Designing a minibinder for the PDZ domain of PDLIM2

A PDZ domain poses a mixed chemical problem. Its groove, set between a strand and a helix, combines exposed backbone groups with oily side chains and a partly charged rim, and a binder must make up for the water it displaces from them. The target here is the PDZ domain of PDZ and LIM domain protein 2, with a C-terminal peptide from nonstructural protein 1.

Target sequence: MALTVDVAGPAPWGFRITGGRDFHTPIMVTKVAERGKAKDADLRPGDIIVAINGESAEGMLHAEAQSKIRQSPSPLRLQLDRSTIESEV

The starting minibinder has 82 residues: DDDDDDDDAFDAAELRRRIRRAIRRARARGASRSEVARAARRVASRFYRRIRRLGARRYRRAIRKLLRVLGEFEDIFGVSFN

A model of the two together, with the target as the first chain:
């Protein structure tokens, strides 16, 4: 399921990622702080980041994704591929 | 997609064990930090190649399991934005 969330700034954003092209995997949210801005925006562990502020995350190196998120103005806009119950093709 | 049979395609415990073993073996040989990371990434890449061939629903489930395991190895695979 494709989603867009806007995480209100300013940083800190309150989440953790893993992955990237140099890891041979997609970029995914692994943790969301219990009382953080990402939690307020309904970012969830397991979300795959497919775009950051309108730029495709496909093929981004880990460090590129890190830099774009750290340097983001408010809001941080993320497009996500989120797992749901068996409704997607 | 007939699909709740992820066990054969991806086993998180096996991935974790193989990453841990690859790290231990590389460190025992005196490998540099970058060589240790490369060994760990090769294990992850092998599992990723297996799951990328799954149908969309199985892939979505499997890739999340894979990435969750990678997140346990923060020195190699993770970063935080707190």

All structures and binding outcomes here are computed predictions, not measurements. Each step makes substitutions in the parent, the best design so far. Substituted residues belong to the binder, and the partners they touch belong to the target.

1. What does R64→K + R68→L + F77→M do? On the binder's third helix, R64 touches target M28 and S83 and hydrogen-bonds to the G46 and D81 backbones, while R68 grazes M28. In the tail, F77 meets F23 and bonds through its backbone to T18. The set is predicted to be tolerated, with no gain, so the parent stays. K64 and L68 find no lasting partner and M77 only brushes F23, suggesting that the old contacts contribute little in this pose.

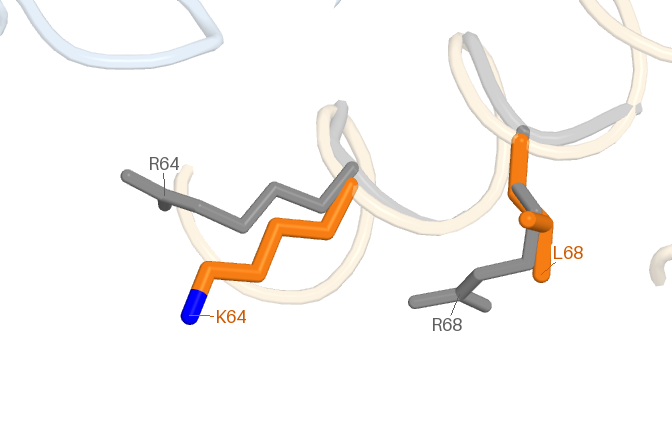
R64→K + R68→L with no target residue near enough to draw; close-ups show old side chains in gray, new ones in orange and target residues in blue. Dashes in these pictures mark polar contacts in a single prediction; the text counts only contacts that most of the models share.

2. How does L66→W fare? L66, on the third helix, only skims target T25. Predicted affinity increases greatly, and this becomes the parent. W66 lies against T18, T25 and M28, and binder Y59 gains contact with S83. The broad indole probably covers a surface that leucine can hardly reach.

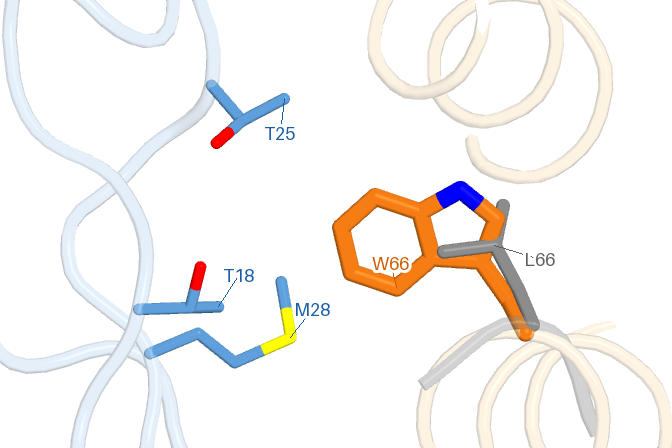
L66→W beside target T18, T25 and M28.

3. What comes of S45→A + V79→S? On the second helix, S45 touches target H24 and hydrogen-bonds to its backbone; in the tail, the V79 backbone bonds to R16. The result is expected to be a much stronger binder, and both substitutions carry forward. A45 still touches H24, while S79 bonds to the I17 backbone. A small hydroxyl may suit the strand edge, though the credit cannot be divided.

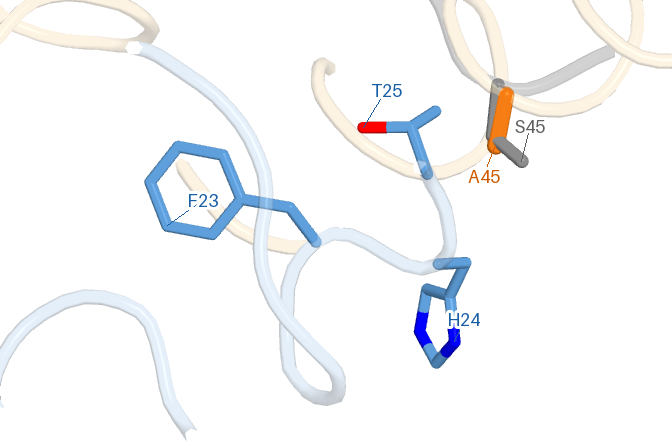
S45→A near target F23, H24 and T25.

4. What about R41→Y + N82→M? R41, on the second helix, rests against target F23, and terminal N82 lightly touches the P12–F15 stretch and R70. Predicted affinity decreases sharply. Y41 hydrogen-bonds to T18 and G19, and M82 enters the pocket lined by F15, I17 and I69. However, binder R57, R60 and W66 lose I85, S83 and M28 respectively, so the local gains may come at the third helix's expense.

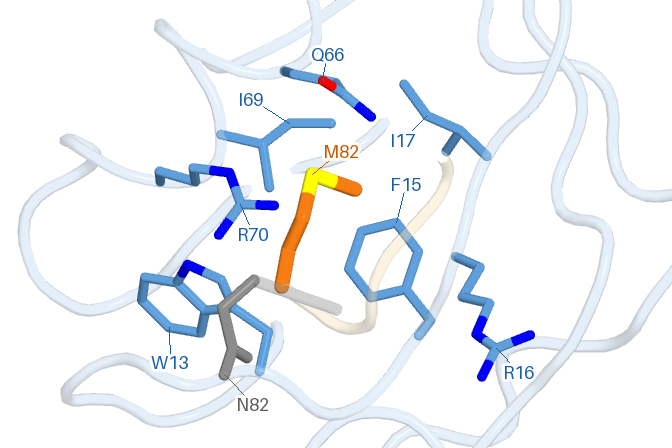
N82→M among target F15, I17, I69 and R70.

5. And R41→V + S80→G + N82→Y? R41 contacts target F23, while S80 and N82 have only glancing contacts around F15 and R70. This is computed to be highly unfavorable. V41 keeps F23, G80 stays marginal, and Y82 fills the pocket, bonding to I17 and Q66. Binder A45, R60 and W66 lose contacts, again hinting that a large terminal residue shifts the helices.

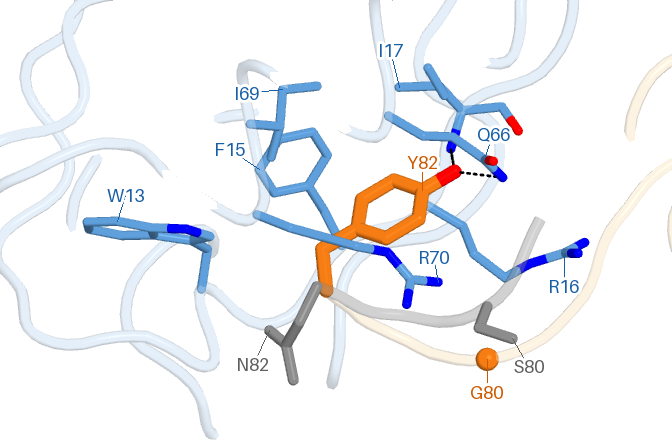
N82→Y + S80→G near target F15, I17, Q66 and R70.

6. What follows from R41→K + E74→M + F81→H? R41 meets target F23, E74 forms salt bridges with R16 and K31, and F81 covers G14, F15, R16 and A33. The trio is predicted to destabilize the complex markedly. K41 retains F23, M74 loses the salt bridges, and H81 touches R16 and R70. Third-helix contacts with S83 and I85 also vanish. Lost charge pairing and reduced nonpolar cover could both contribute.

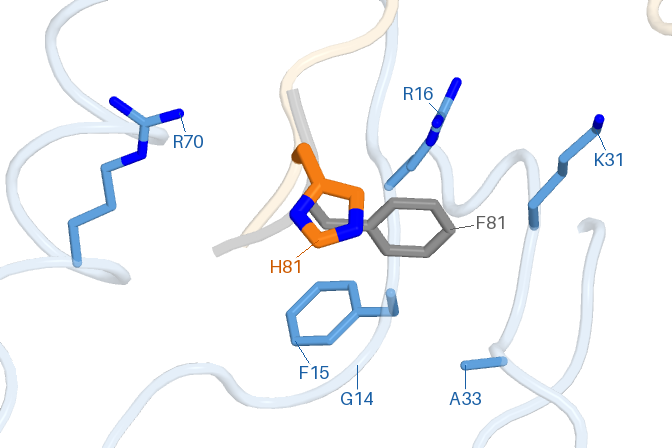
F81→H near target F15, R16, A33 and R70.

7. How does A9→G + G71→E + G78→V compare? Neither A9 nor G71 has a steady partner, and G78 grazes target I17 and H62. The combination is predicted to be advantageous and becomes the parent. G9 remains unengaged, E71 brushes T30 and K31, and V78 settles against R16 and T30. Binder L70 reaches T18, and S79 adds contacts with R16 and I17. Valine's preference for extended backbones may steady the tail, but its effect is not isolated.

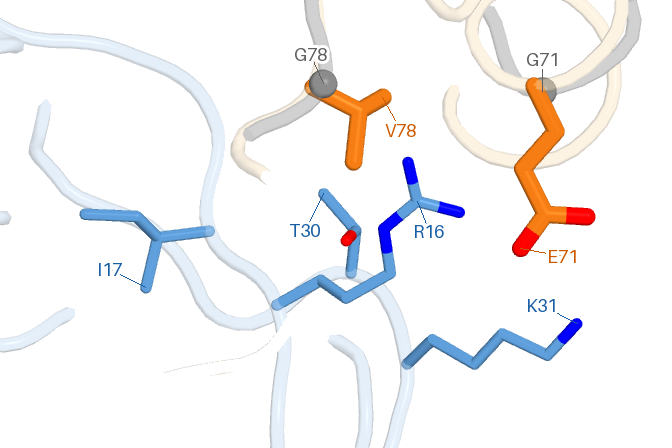
G78→V + G71→E beside target R16, I17, T30 and K31.

8. What happens with Y48→T + E74→W + S79→I? Y48, on the second helix, spans target T25, P26 and M28; E74 pairs with R16; S79 hydrogen-bonds to R16 and I17. The changes are predicted to be severely damaging. No reliable bound arrangement emerges, so new contacts cannot be read. Disturbing three anchors together may be too much.

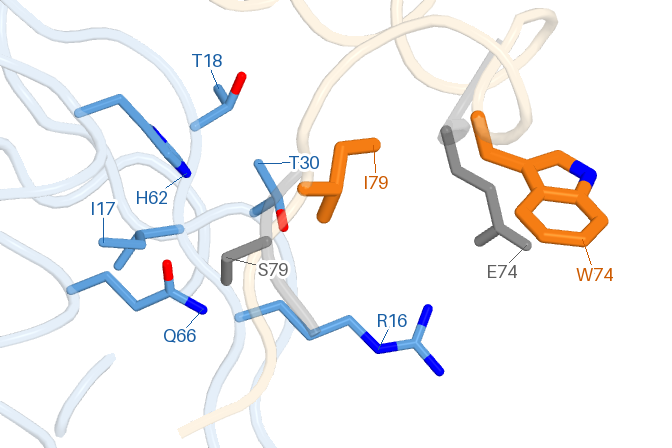
S79→I + E74→W with target R16, I17, H62 and Q66.

9. What does D11→S + S79→I bring? D11 makes no persistent contact, whereas S79 sits against target R16, I17 and Q66. This is expected to be a far weaker binder. S11 stays unengaged, and I79 touches H62 but loses the strand hydrogen bonds. Binder Y59 and R60 also leave S83. Isoleucine is the likelier cause, perhaps being too bulky for serine's place.

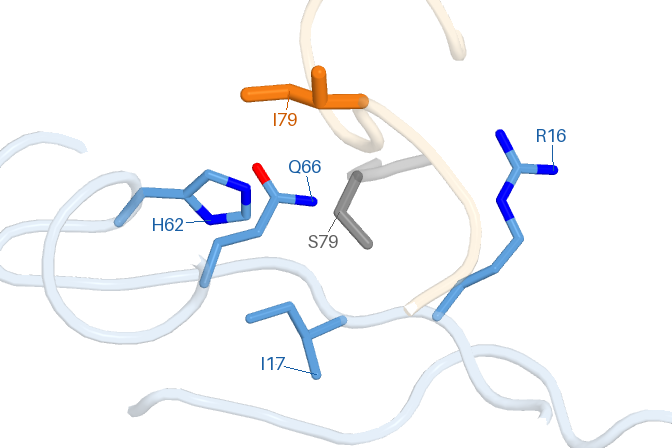
S79→I near target R16, I17, H62 and Q66.

10. Does E71→D alone matter? E71, on the third helix, lightly touches target T30 and K31. Predicted affinity is essentially unchanged, and the parent is kept. D71 forms a salt bridge with K31, but such a pair may gain little over leaving both charges in water.

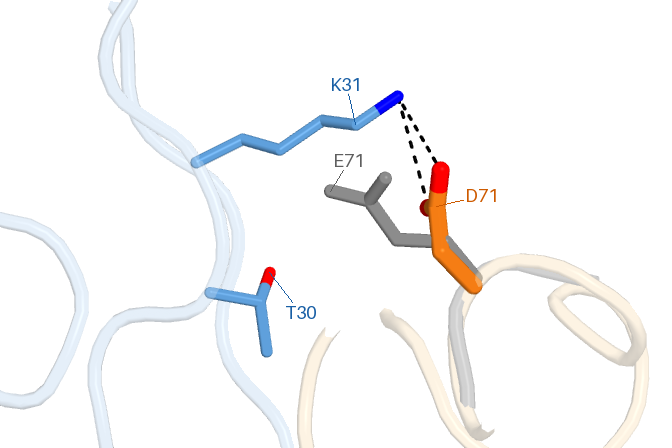
E71→D beside target T30 and K31.

11. Where does R42→G + E74→A lead? R42 skims target H24, and E74 pairs with R16. The pair is computed to be neutral and is not retained. G42 has no stable contact and A74 scarcely reaches R16. Binder E71 now pairs with R16 and hydrogen-bonds to T30, plausibly standing in for the missing acid.

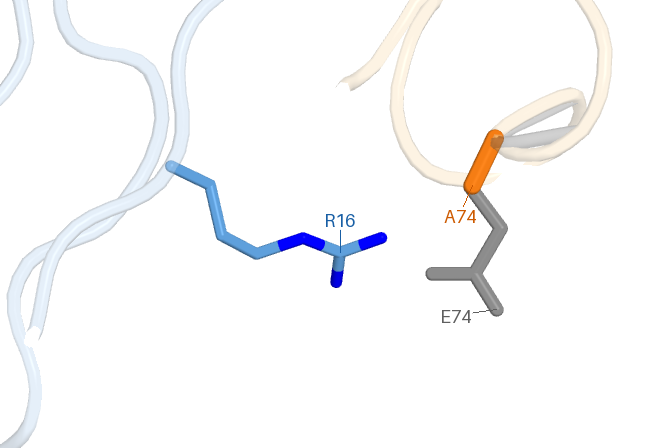
E74→A beside target R16.

12. How about E71→G + S79→I? E71 brushes target T30 and K31, while S79 bonds along R16 and I17. Predicted affinity decreases steeply. G71 has no steady partner, I79 moves to F23, and binder L70 loses T18. As in step 9, isoleucine gives up the strand hydrogen bonds, strengthening the suspicion that it fits poorly here.

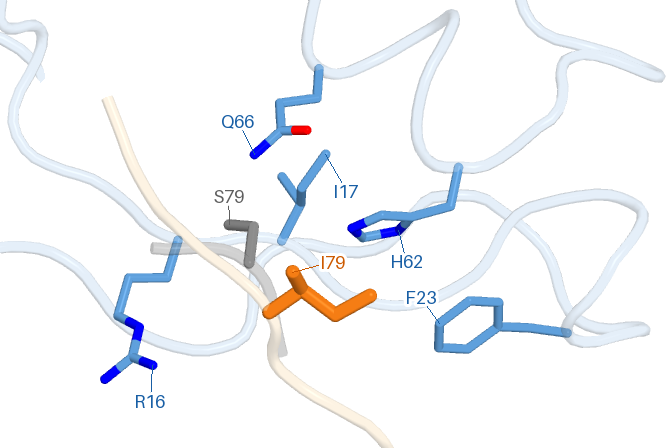
S79→I with target R16, I17, F23 and H62.

13. What is the effect of R41→M + R60→H + E74→T? R41 touches target F23, R60 on the third helix lies along S83 and I85, and E74 pairs with R16. Together they are predicted to destabilize the complex substantially. M41 adds T25, H60 keeps only I85, and T74 grazes R16. Binder E71 again takes over the salt bridge, so the cause may instead be the lost S83 contact or the loosening of V78 and S79 from the strand.

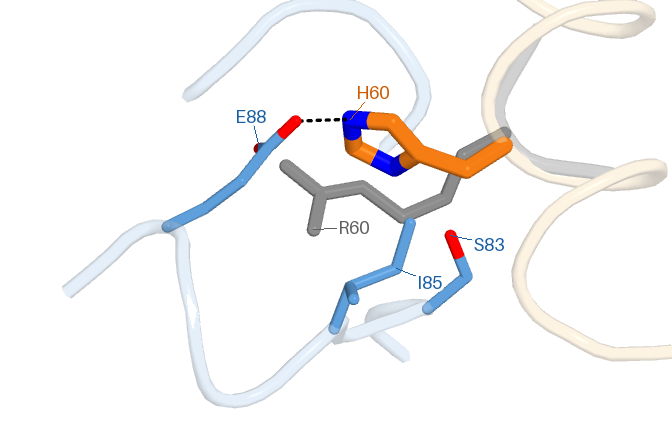
R60→H near target S83, I85 and E88.

14. How do the rings of I63→F + L67→F fare? Both original third-helix residues touch target M28, and L67 also meets T30. The exchange is computed to be strongly unfavorable. F63 extends to G46 and I48, while F67 leaves M28 for P45 and G46. Binder Y48 loses T25 and M28, and Y59 loses S83, suggesting that the added bulk pushes the helices out of position.

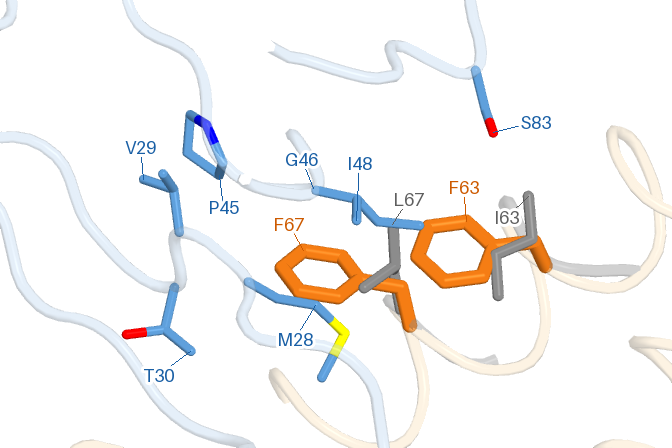
L67→F + I63→F near target M28, T30, P45, G46 and I48.

15. What results from A45→L + E74→L + N82→H? A45 touches target H24 and E74 pairs with R16. In this parent, N82 bonds backbone to backbone with W13, G14 and F15 and touches I69 and R70. A much weaker binder is expected. The model finds no trustworthy placement, leaving the cause uncertain, although crowding at position 45 or 82 is plausible.

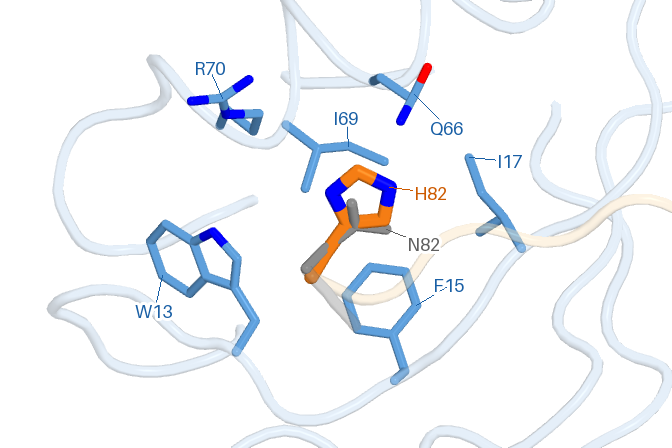
N82→H with target W13, F15, I69 and R70.

16. What does E74→P + V78→T + F81→L change? E74 pairs with target R16, V78 touches R16 and T30, and F81 covers G14–R16, K31 and A33. These substitutions are predicted to be tolerated without benefit, so the parent stands. P74 grazes R16, which now pairs with binder E71 and hydrogen-bonds to T78. L81 enters the pocket and bonds to the W13–F15 backbone, while S79 loses several strand contacts. The gains and losses seem to cancel.

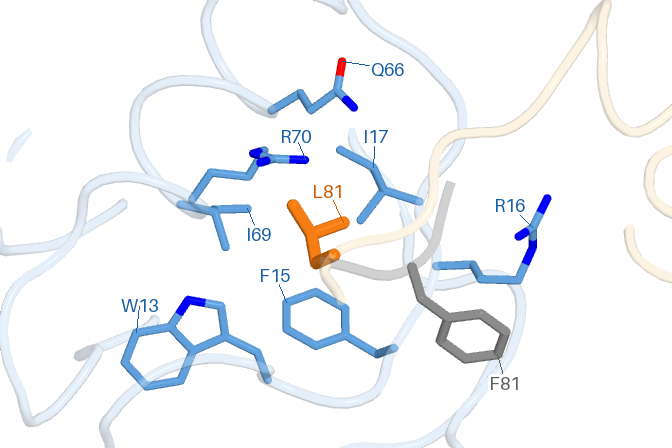
F81→L among target W13, F15, I17 and I69.

17. And R60→F + F77→L? R60 contacts target S83 and I85, and the F77 backbone bonds to T18. Predicted affinity decreases by a wide margin. F60 touches I85 and E88, and L77 merely brushes F23. Binder V78 leaves R16 and T30, and S80 now pairs with the I17 backbone. The tail appears to slip along the groove, though either substitution could be responsible.

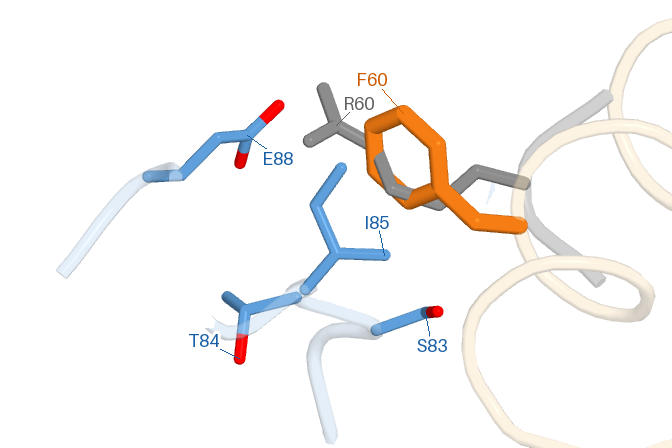
R60→F near target S83, I85 and E88.

18. What comes of Y48→V + V78→W + S80→D? Y48 spans target T25, P26 and M28, V78 meets R16 and T30, and S80 hydrogen-bonds to Q66. The set is predicted to be very damaging. V48 reaches only T25, W78 adds K31, and D80 bonds to Q66 through its backbone. Binder W66 loses T25 and M28, so tyrosine may help support that whole patch.

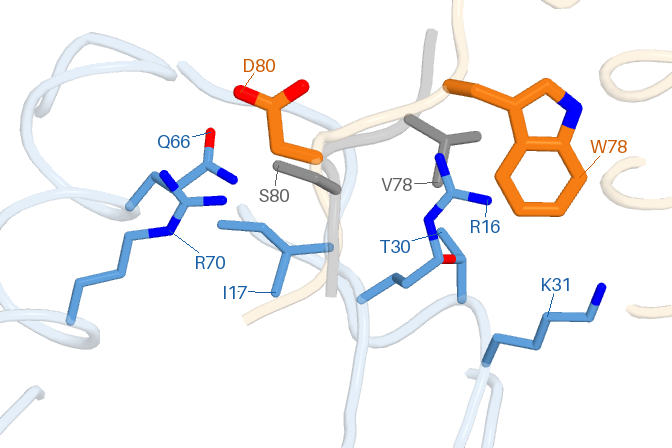
V78→W + S80→D near target R16, T30, K31 and Q66.

19. How does F77→W + S79→T turn out? F77 bonds through its backbone to target T18, and S79 to R16 and I17. The pair is computed to be deeply unfavorable. W77 leans on F23 without the T18 bond, and T79 keeps R16 but cedes I17 to binder S80. Threonine's extra methyl may obstruct serine's fit, although tryptophan could equally displace the tail.

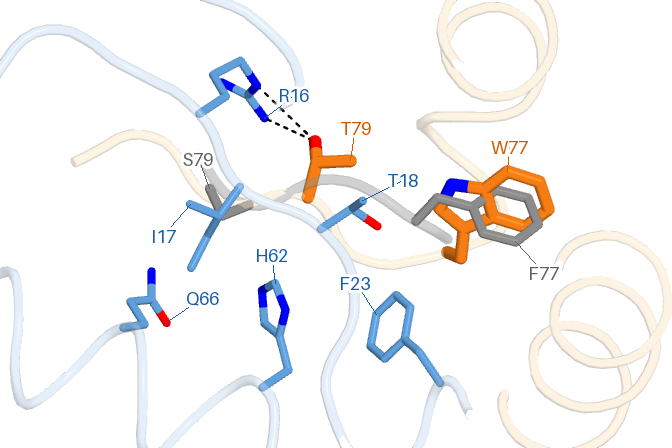
S79→T + F77→W near target R16, I17, T18 and F23.

The best design is that of step 7, carrying A9→G + S45→A + L66→W + G71→E + G78→V + V79→S. Its interface is modelled with confidence, and it is expected to be a much stronger binder than the starting design.

Its sequence is: DDDDDDDDGFDAAELRRRIRRAIRRARARGASRSEVARAARRVAARFYRRIRRLGARRYRRAIRKWLRVLEEFEDIFVSSFN

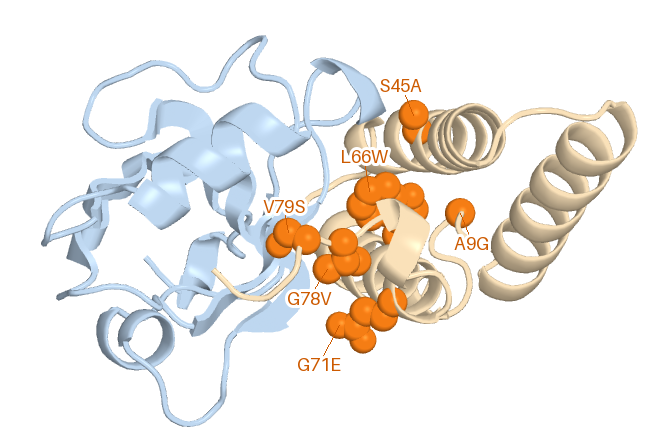
The final complex, with the target in pale blue, the binder in pale orange and side chains that differ from the start as orange spheres.

The predictions favor a binder that holds both the groove and the surface beside it. On that surface, the clearest preference is for a large aromatic, binder W66, against target T25 and M28. Around it, the favored design has aromatic Y48, aliphatic I63 and L67, and small A45 beside target H24. Binder Y59 and R60 reach target S83, a contact often lost in designs predicted to be weaker.

In the groove, the predictions favor a tail that hydrogen-bonds along the target strand: the F77 backbone to target T18, a small polar S79 at I17, and the N82 backbone to W13–F15. Binder position 78 accepts compact valine or threonine, and position 81 nonpolar phenylalanine or leucine. An acid near target R16 appears useful, and either binder position 71 or 74 can supply it.

The predictions argue against branched side chains at binder position 79, bulky ones at 82, paired rings at 63 and 67, shrinking Y48, and replacing R41 or R60, although all were tested only in combination. Above all, they do not reward filling one pocket at the cost of contacts elsewhere.